# Mutating a minibinder against a DEAD/DEAH box helicase

The target is a DEAD/DEAH box helicase from Succinatimonas hippei, possibly a single domain of it.

Target sequence: MYVTFNAKSDSAELLSNILIFDSARNNLIVKDILDCVDCFNTILVLTERKSHIDVFYQYLKGQCQVVAICGEDSQKSRMQKFNQIKKGDFTVVLSTGQFFGEGVDISTIECLFIVYPFSFKGKLVQYIGRVMRSKNSPCVYDY

Starting binder sequence: MEIILRGFYGGYTFDEMIERIRKGEATNTQVLYFVITIVLRGASLESLRRVYEVVRKRPYNPKVEFALSVLEESIKELE

A model of the two together, with the target as the first chain:
């Protein structure tokens, strides 16, 4: 139920949860990702929320080799996924920013999908800056 | 590096979305998500005011009222 937003008592989490379930936006992103899977060996899809990863995973599972990295993974499971990504077992990697660069070799990322509206004052500049230093000269989709 | 800006709902720019809202071509859902997106992205005070002026003219709808409250609070934070 939509009542009134109060910046003091409400959070960016509330707003992001509303945005994550915009099916028209999500469908556009999925179509763009699937159009890219034959063009790149490794695609990173970067968002802020696990629930957003879950949405994309459901759309993409069965259509491409996709793996999700999130905070609910045990450390052991996450390390195993990082190793599989490095070996090229997956084309599409769905992740939050906290794991970006932790186990994912940024030099192998050929295409970056920024699917959450990260603030230009913070995380977005950091993420783009890291990708721009890649030797692969990657393609970036910004939503 | 190639940067592809996908815009809103299949390629509408910020200015194109404002015009769609002004003309009544955007749904109330599109208005709500557009407002949330620009706020989360950190839109400028000028941008927020431009959006506010077109959204506040829409007929009553719970999504529109929530979007207006988000805009009003965001504008207040930046003033």
């Amino acid at each position: 139920m939509y009542v009134t937003f109060n910046a003091k008592s409400d959070s960016a989490e509330l707003l992001s949860n509303i945005l994550i379930f915009d099916s028209a936006r999500n469908n556009l992103i999925v179509k763009d990702i699937l159009d890219c899977v034959d063009c790149f060996n490794t695609i990173l899809v970067l968002t802020e929320r696990k629930s957003h990863i879950d949405v994309f995973y459901q759309y993409l599972k069965g259509q491409c080799q996709v793996v999700a990295i999130c905070g609910e993974d045990s450390q052991k499971s996450r390390m195993q996924k990082f190793n599989q990504i490095k070996k090229g077992d997956f084309t599409v990697v769905l992740s939050t920013g906290q794991f970006f660069g932790e186990g994912v070799d940024i030099s192998t990322i050929e295409c970056l999908f920024i699917v959450y509206p990260f603030s230009f004052k913070g995380k977005l500049v950091q993420y783009i800056g890291r990708v721009m230093r890649s030797k692969n000269s990657p393609c970036v989709y910004d939503y | 590096m190639e940067i592809i800006l996908r815009g809103f709902y299949g390629g509408y720019t910020f200015d194109e979305m404002i015009e769609r809202i002004r003309k009544g071509e955007a749904t109330n859902t599109q208005v709500l998500y557009f407002v949330i997106t620009i706020v989360l992205r950190g839109a400028s005070l000028e941008s927020l005011r431009r959006v506010y002026e077109v959204v506040r003219k829409r007929p009553y709808n719970p999504k529109v009222e929530f979007a207006l409250s988000v805009l009003e609070e965001s504008i207040k934070e930046l003033e």

All structures and binding changes here are computed from modelled interfaces, and none is measured.

1. What happens when binder Leu40, in the second helix, is mutated to Gln? Result: The mutation is predicted to be strongly deleterious. Leu40 rests against target Ala12, Leu15, Ser16, Tyr116 and Pro117, whereas the variant cannot be placed reliably on the target. A polar amide probably suits this largely nonpolar patch poorly. The starting design remains the running best.

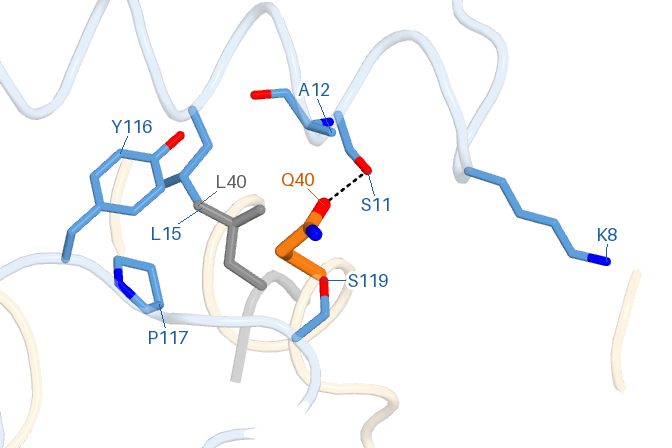
Binder Leu40 to Gln near target Ala12, Leu15, Tyr116 and Pro117, with the old side chain gray, the new one orange and target residues blue. Only one of the repeated predictions is pictured each time, with dashes for its possible hydrogen bonds; some don't hold up in repeat predictions, and the text doesn't count them.

2. How does Leu40 to Glu fare? Result: Predicted binding is greatly reduced, and the mutation is dropped. Again no dependable complex emerges. Burying a carboxylate where leucine meets target Leu15 and Pro117 would mean stripping water from a charge, a likely source of the penalty.

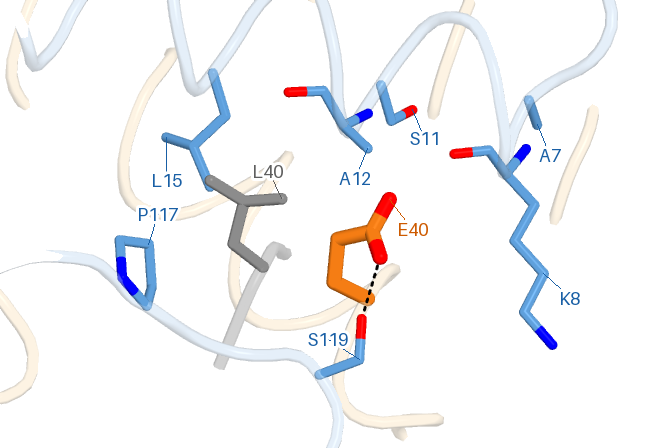
Binder Leu40 to Glu, with target Ala12, Leu15, Pro117 and Ser119.

3. What comes of combining Leu5 to Gln in the binder's strand, Leu40 to Met, and Lys63 to Gly in its fourth helix? Result: The variant underperforms in silico and is set aside. Gln5 adds a hydrogen bond to the existing contact with target Asp142. Met40 stays in the nonpolar patch, trading target Ala12 for Leu19, and position 63 has no lasting contact before or after. Elsewhere, binder Arg41 approaches the like-charged target Lys121, and binder Tyr9 loses some contact with target Asp22 and Ala24. No single mutation can be blamed.

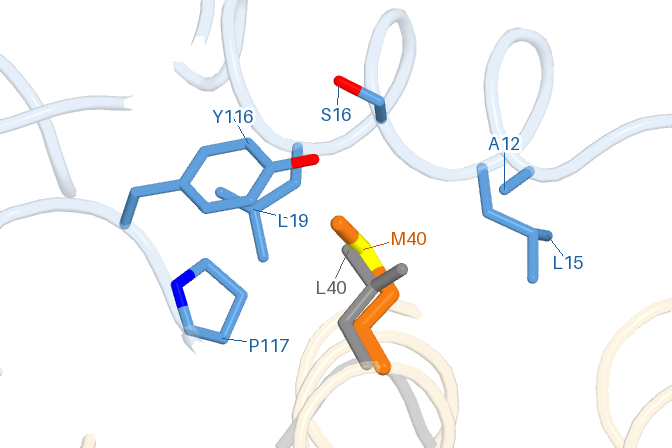
Binder Leu40 to Met, with target Ala12, Leu15, Ser16, Leu19, Tyr116 and Pro117.

4. What does Leu40 to Pro do? Result: It is expected to hurt badly and is not kept. The variant has no trustworthy placement on the target. Proline is nonpolar, but it lacks leucine's reach toward target Leu15 and Pro117 and cannot donate a helical backbone hydrogen bond, so both fit and helix may suffer.

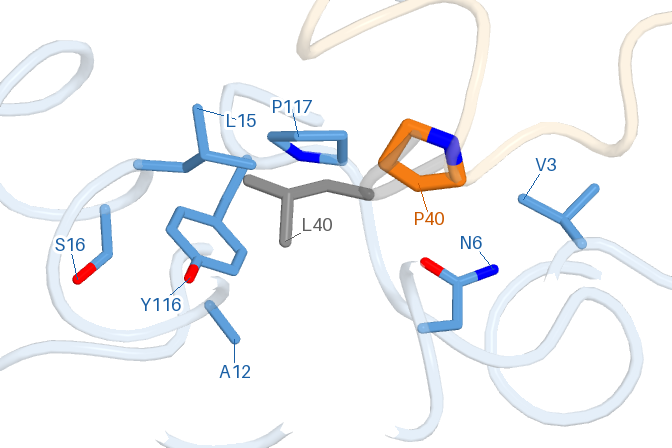
Binder Leu40 to Pro, with target Ala12, Leu15, Ser16, Tyr116 and Pro117.

5. What follows from Glu2 to Lys, a charge reversal in the binder's strand? Result: The mutation is predicted to be beneficial, and this variant becomes the running best. Glu2 makes backbone hydrogen bonds with target Pro138 and Val140; Lys2 keeps the Val140 bond and lies against target Cys139. Binder Ile3 also reaches target Met132, and binder Tyr33 and Arg41 gain hydrogen bonds to target Asp22 and Phe120, respectively, while a few other contacts fade. Lys2 forms no salt bridge, so the gain may come from its long aliphatic stem or a small resettling of the interface.

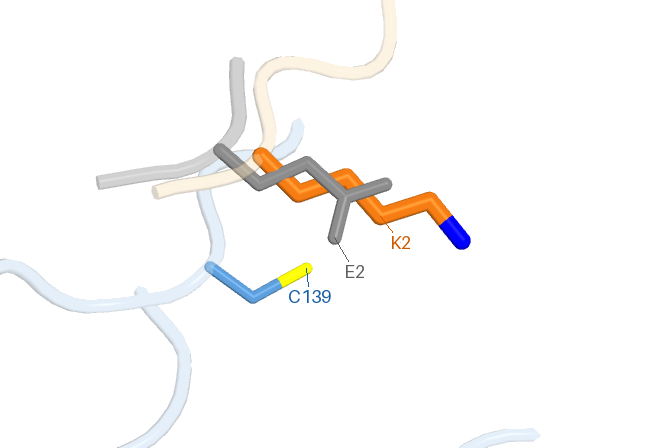
Binder Glu2 to Lys, with target Cys139.

6. How does the binder respond to Leu40 to Met together with Pro62 to Glu and Ser69 to Leu, both in the fourth helix? Result: Predicted binding is reduced, so the running best stands. Met40 still meets target Leu15 and Pro117, while Glu62 gives up proline's faint contact with target Tyr2. Leu69 remains against target Thr4 and Phe5, but loses serine's hydrogen bond to the Phe5 backbone. That loss is a plausible cost, though Met40 has now appeared in two underperforming combinations and may contribute.

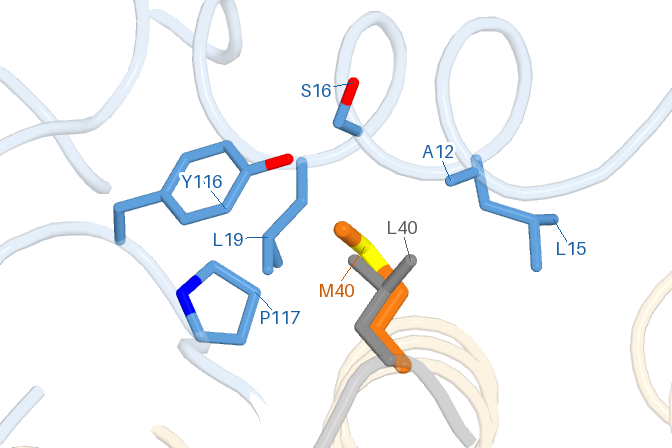
Binder Leu40 to Met in this combination, with target Leu15, Ser16, Tyr116 and Pro117.

7. What about Arg6 to Leu, just past the binder's strand, with Lys63 to Tyr and Phe66 to Met in the fourth helix? Result: The combination is predicted to be very harmful and is discarded. In the running best, Arg6 forms a salt bridge with target Asp32 and lies along target Tyr141 and Tyr143. Lys63 touches target Met1, and Phe66 nestles among target Tyr2 through Phe5, Leu15 and Ile18. The variant yields no reliable complex. Losing the charge pair or the aromatic ring could each matter, but their effects cannot be separated.

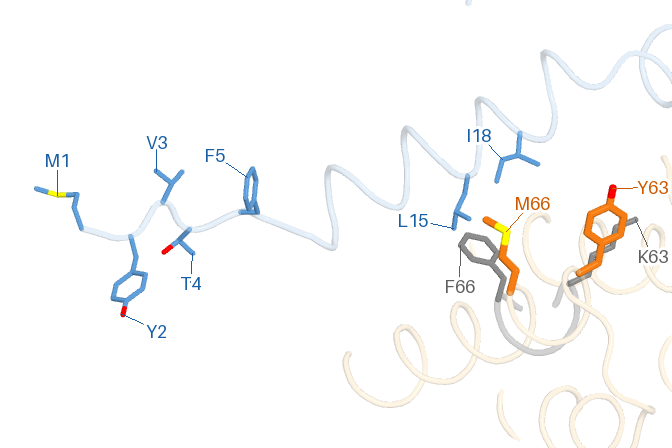
Binder Phe66 to Met and Lys63 to Tyr, with target Met1 through Phe5, Leu15 and Ile18.

8. What is the effect of Thr29 to Arg, in the binder's second helix? Result: The mutation is predicted to be neutral and is not adopted here. Thr29 has no lasting target contact, while Arg29 reaches target Asp22 to form a salt bridge. At an exposed edge, such a pair may only repay the cost of displacing water and restraining a flexible side chain.

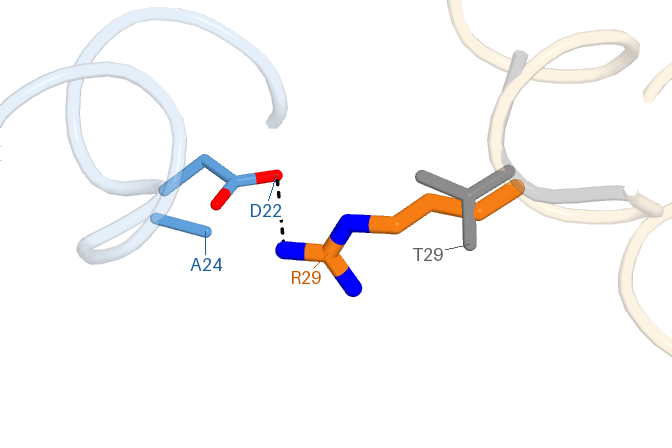
Binder Thr29 to Arg, with target Asp22 and Ala24.

9. How does Phe66 to Leu perform alone? Result: It underperforms the running best in silico and is left behind. The phenylalanine spans target Tyr2 through Phe5, Leu15 and Ile18, whereas leucine only grazes Val3 and Ile18. Binder Ser69 also loses some contact with target Phe5. Both side chains are hydrophobic, so the site appears to need the size and flat face of the ring.

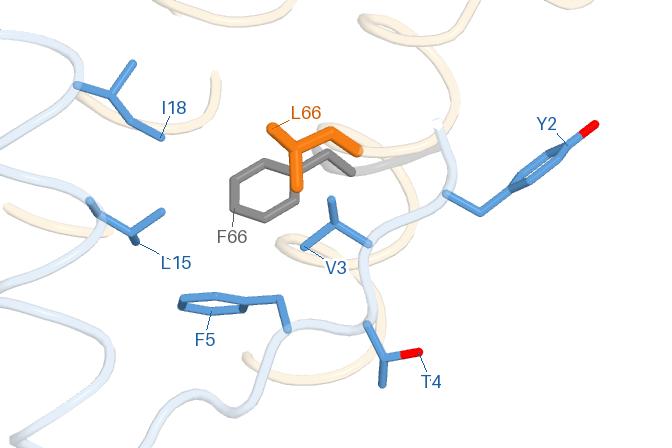
Binder Phe66 to Leu, with target Tyr2 through Phe5, Leu15 and Ile18.

10. What does Leu5 to His bring to the binder's strand? Result: Predicted binding is essentially unchanged, and Leu5 stays. Either side chain merely brushes target Asp142, which suggests that neither contributes much to the interface.

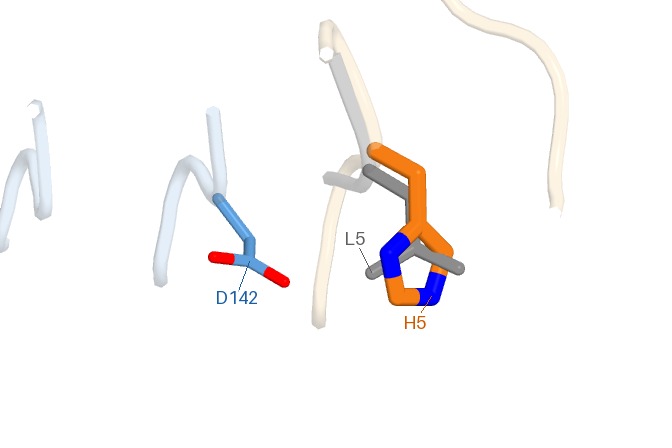
Binder Leu5 to His, with target Asp142.

11. What happens with Gly7 to Ser, in the loop after the binder's strand? Result: Predicted binding is improved, making this variant the running best. Gly7 shares a backbone hydrogen bond with target Asp142; Ser7 instead sits against target Tyr143, and binder Ile4 regains contact with target Cys139. Serine offers a little more surface and less backbone freedom than glycine, which may steady the end of the paired strand.

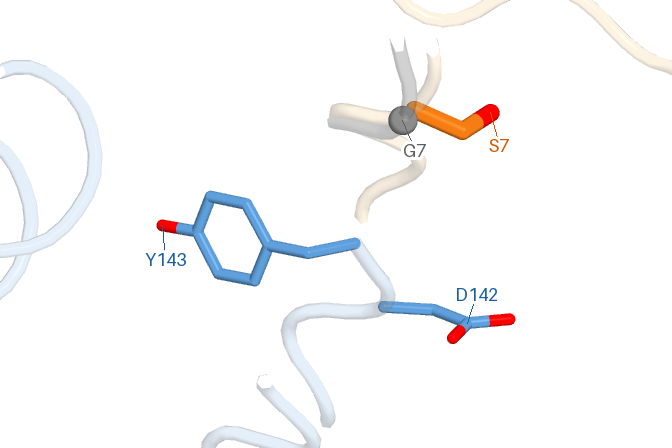
Binder Gly7 to Ser, with target Asp142 and Tyr143.

12. Where does Leu40 to Tyr lead? Result: The mutation is predicted to be highly deleterious and is rejected. Leucine's contacts with target Leu15 and Pro117 give way to a complex too uncertain to interpret. Tyrosine is probably too bulky. Together with Gln, Glu and Pro, it points to a site that selects for both shape and nonpolar character.

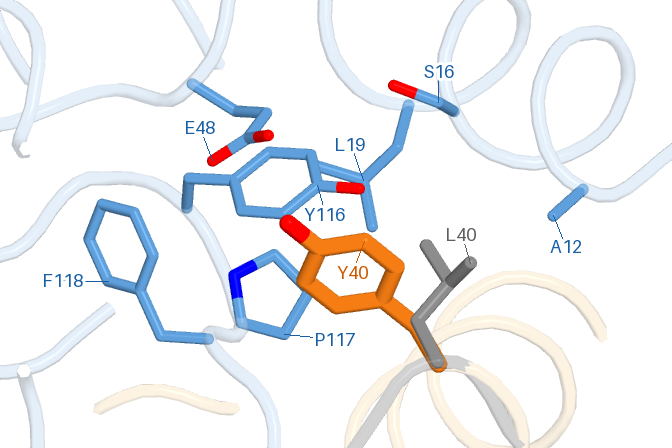
Binder Leu40 to Tyr, laid onto the running best's pose, with target Ala12, Ser16, Leu19, Tyr116 and Pro117.

13. What do Leu5 to Asn, Thr29 to Arg and, in a binder loop, Arg58 to Gln do together? Result: The variant outperforms in silico, and all three mutations enter the running best. Asn5 touches target Asp142 more lightly than leucine does, Arg29 only skims target Asp22 and Ala24, and position 58 stays off the interface. Binder Met1 gains contact with target Pro138 and Val140, and binder Lys2 gains a backbone hydrogen bond to Pro138. Those same gains accompany the underperforming variants 6 and 9, however, so the contacts do not explain the improvement, and no one mutation earns the credit.

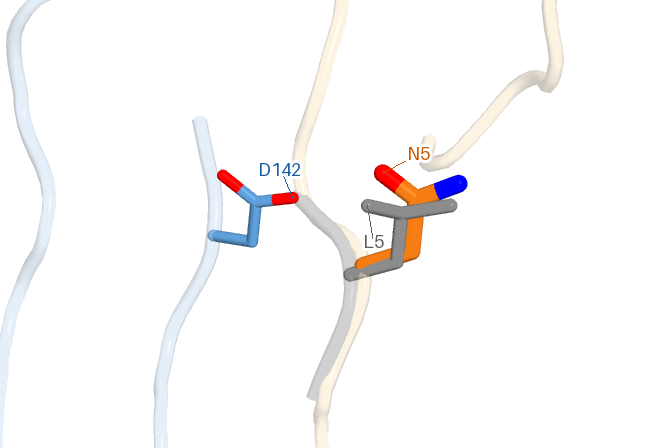
Binder Leu5 to Asn, with target Asp142.

14. How does Asn61 to Asp, in the loop before the binder's fourth helix, compare? Result: It is predicted to be harmless but of no benefit, and is not kept. Neither residue holds a target contact. Binder Met1 shifts from target Met132 to Gly129, and binder Arg41 nears target Lys121, without evident cost.

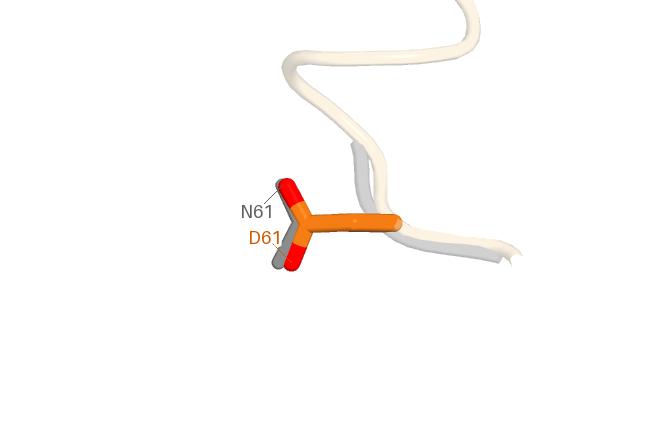
Binder Asn61 to Asp, with no target residue close enough to draw.

15. What of Glu65 to Arg, a charge reversal in the fourth helix? Result: Predicted binding is about the same, so Glu65 remains. Although it neighbours binder Phe66, position 65 engages the target with neither side chain, which likely explains its indifference to charge.

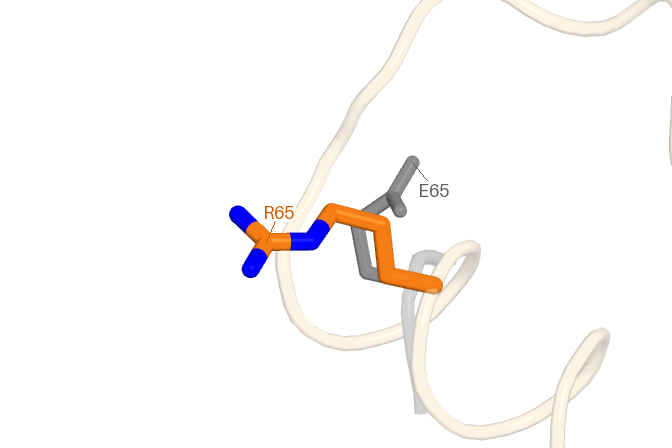
Binder Glu65 to Arg, with no target residue within drawing range.

16. What does Glu77 to Leu do near the end of that helix? Result: The mutation is expected neither to help nor to hurt, and is passed over. Both residues just graze target Ala7, so the added hydrophobic surface probably has too little to bury itself against.

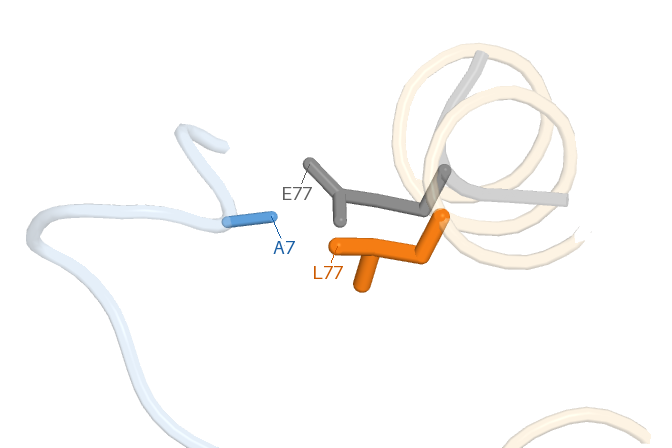
Binder Glu77 to Leu, with target Ala7.

17. How does Arg49 to Lys, in the binder's third helix, turn out? Result: It is predicted to be neutral, and the running best is retained. The charge is conserved, and neither residue contacts the target steadily. Some fourth-helix contacts with target Tyr2, Phe5 and Ala7 lapse without apparent consequence.

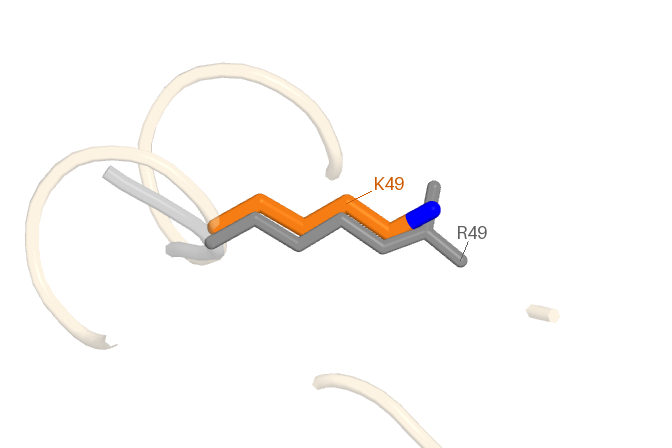
Binder Arg49 to Lys, with no target residue near enough to show.

18. What comes of Tyr52 to Phe, also in the third helix? Result: Predicted binding is effectively unchanged, and Tyr52 is kept. Neither ring has a persistent target contact, so the hydroxyl seems to matter little to the interface.

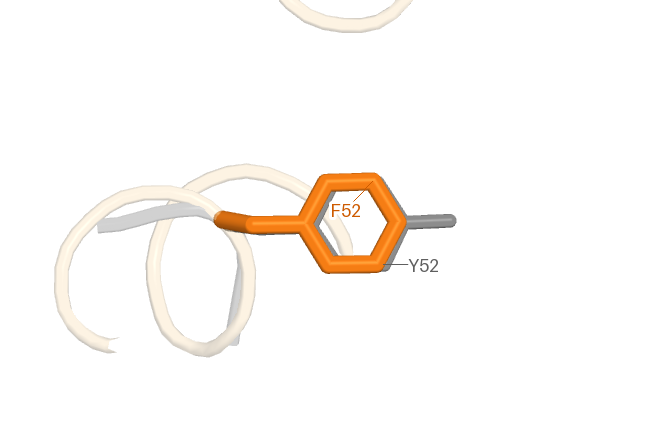
Binder Tyr52 to Phe, with no target residue close enough to appear.

The best design overall is variant 13, carrying Glu2 to Lys, Leu5 to Asn, Gly7 to Ser, Thr29 to Arg and Arg58 to Gln. Its predicted binding is greatly improved over the start, and its interface is modelled with confidence.

Final binder sequence: MKIINRSFYGGYTFDEMIERIRKGEATNRQVLYFVITIVLRGASLESLRRVYEVVRKQPYNPKVEFALSVLEESIKELE

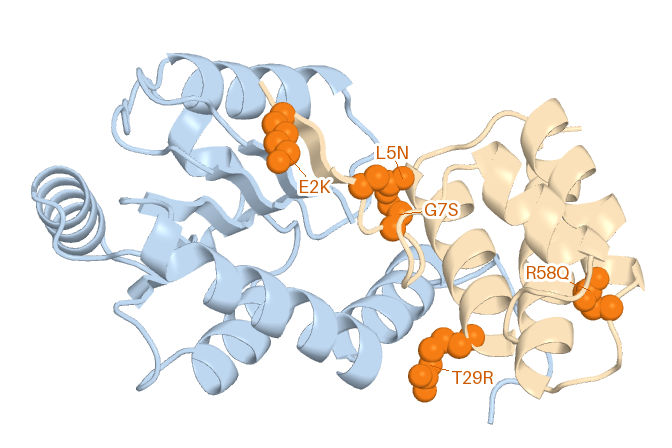
The whole final complex, with the target pale blue, the binder pale orange and side chains that differ from the start as orange spheres.

What does this target want from a binder? The predictions favor a strand that pairs through the backbone of binder Lys2, Ile4 and Arg6 with target Pro138, Val140 and Asp142. They prefer Lys to Glu at position 2 and Ser to Gly at position 7. They also support keeping Arg6 for its salt bridge to target Asp32, although it is never mutated alone.

On the helices, the predictions favor well-fitted nonpolar side chains: binder Leu40 against target Leu15 and Pro117, and the ring of binder Phe66 against target Tyr2, Phe5, Leu15 and Ile18. The small, polar Ser69 supplies a hydrogen bond to the target Phe5 backbone. Untested but also part of the modelled interface are binder Tyr33, Ile36 and Val70, which together cover target Phe5, Leu15, Ile18 and Leu19, and binder Tyr9, which hydrogen-bonds to target Asp22.

The changes to avoid, by these predictions, are a polar, charged, helix-breaking or oversized residue at binder position 40 and a smaller aliphatic one at 66. Positions 49, 52, 61, 65 and 77 tolerate the substitutions tried, and an extra salt bridge or hydrophobic residue at the rim brings no predicted gain by itself.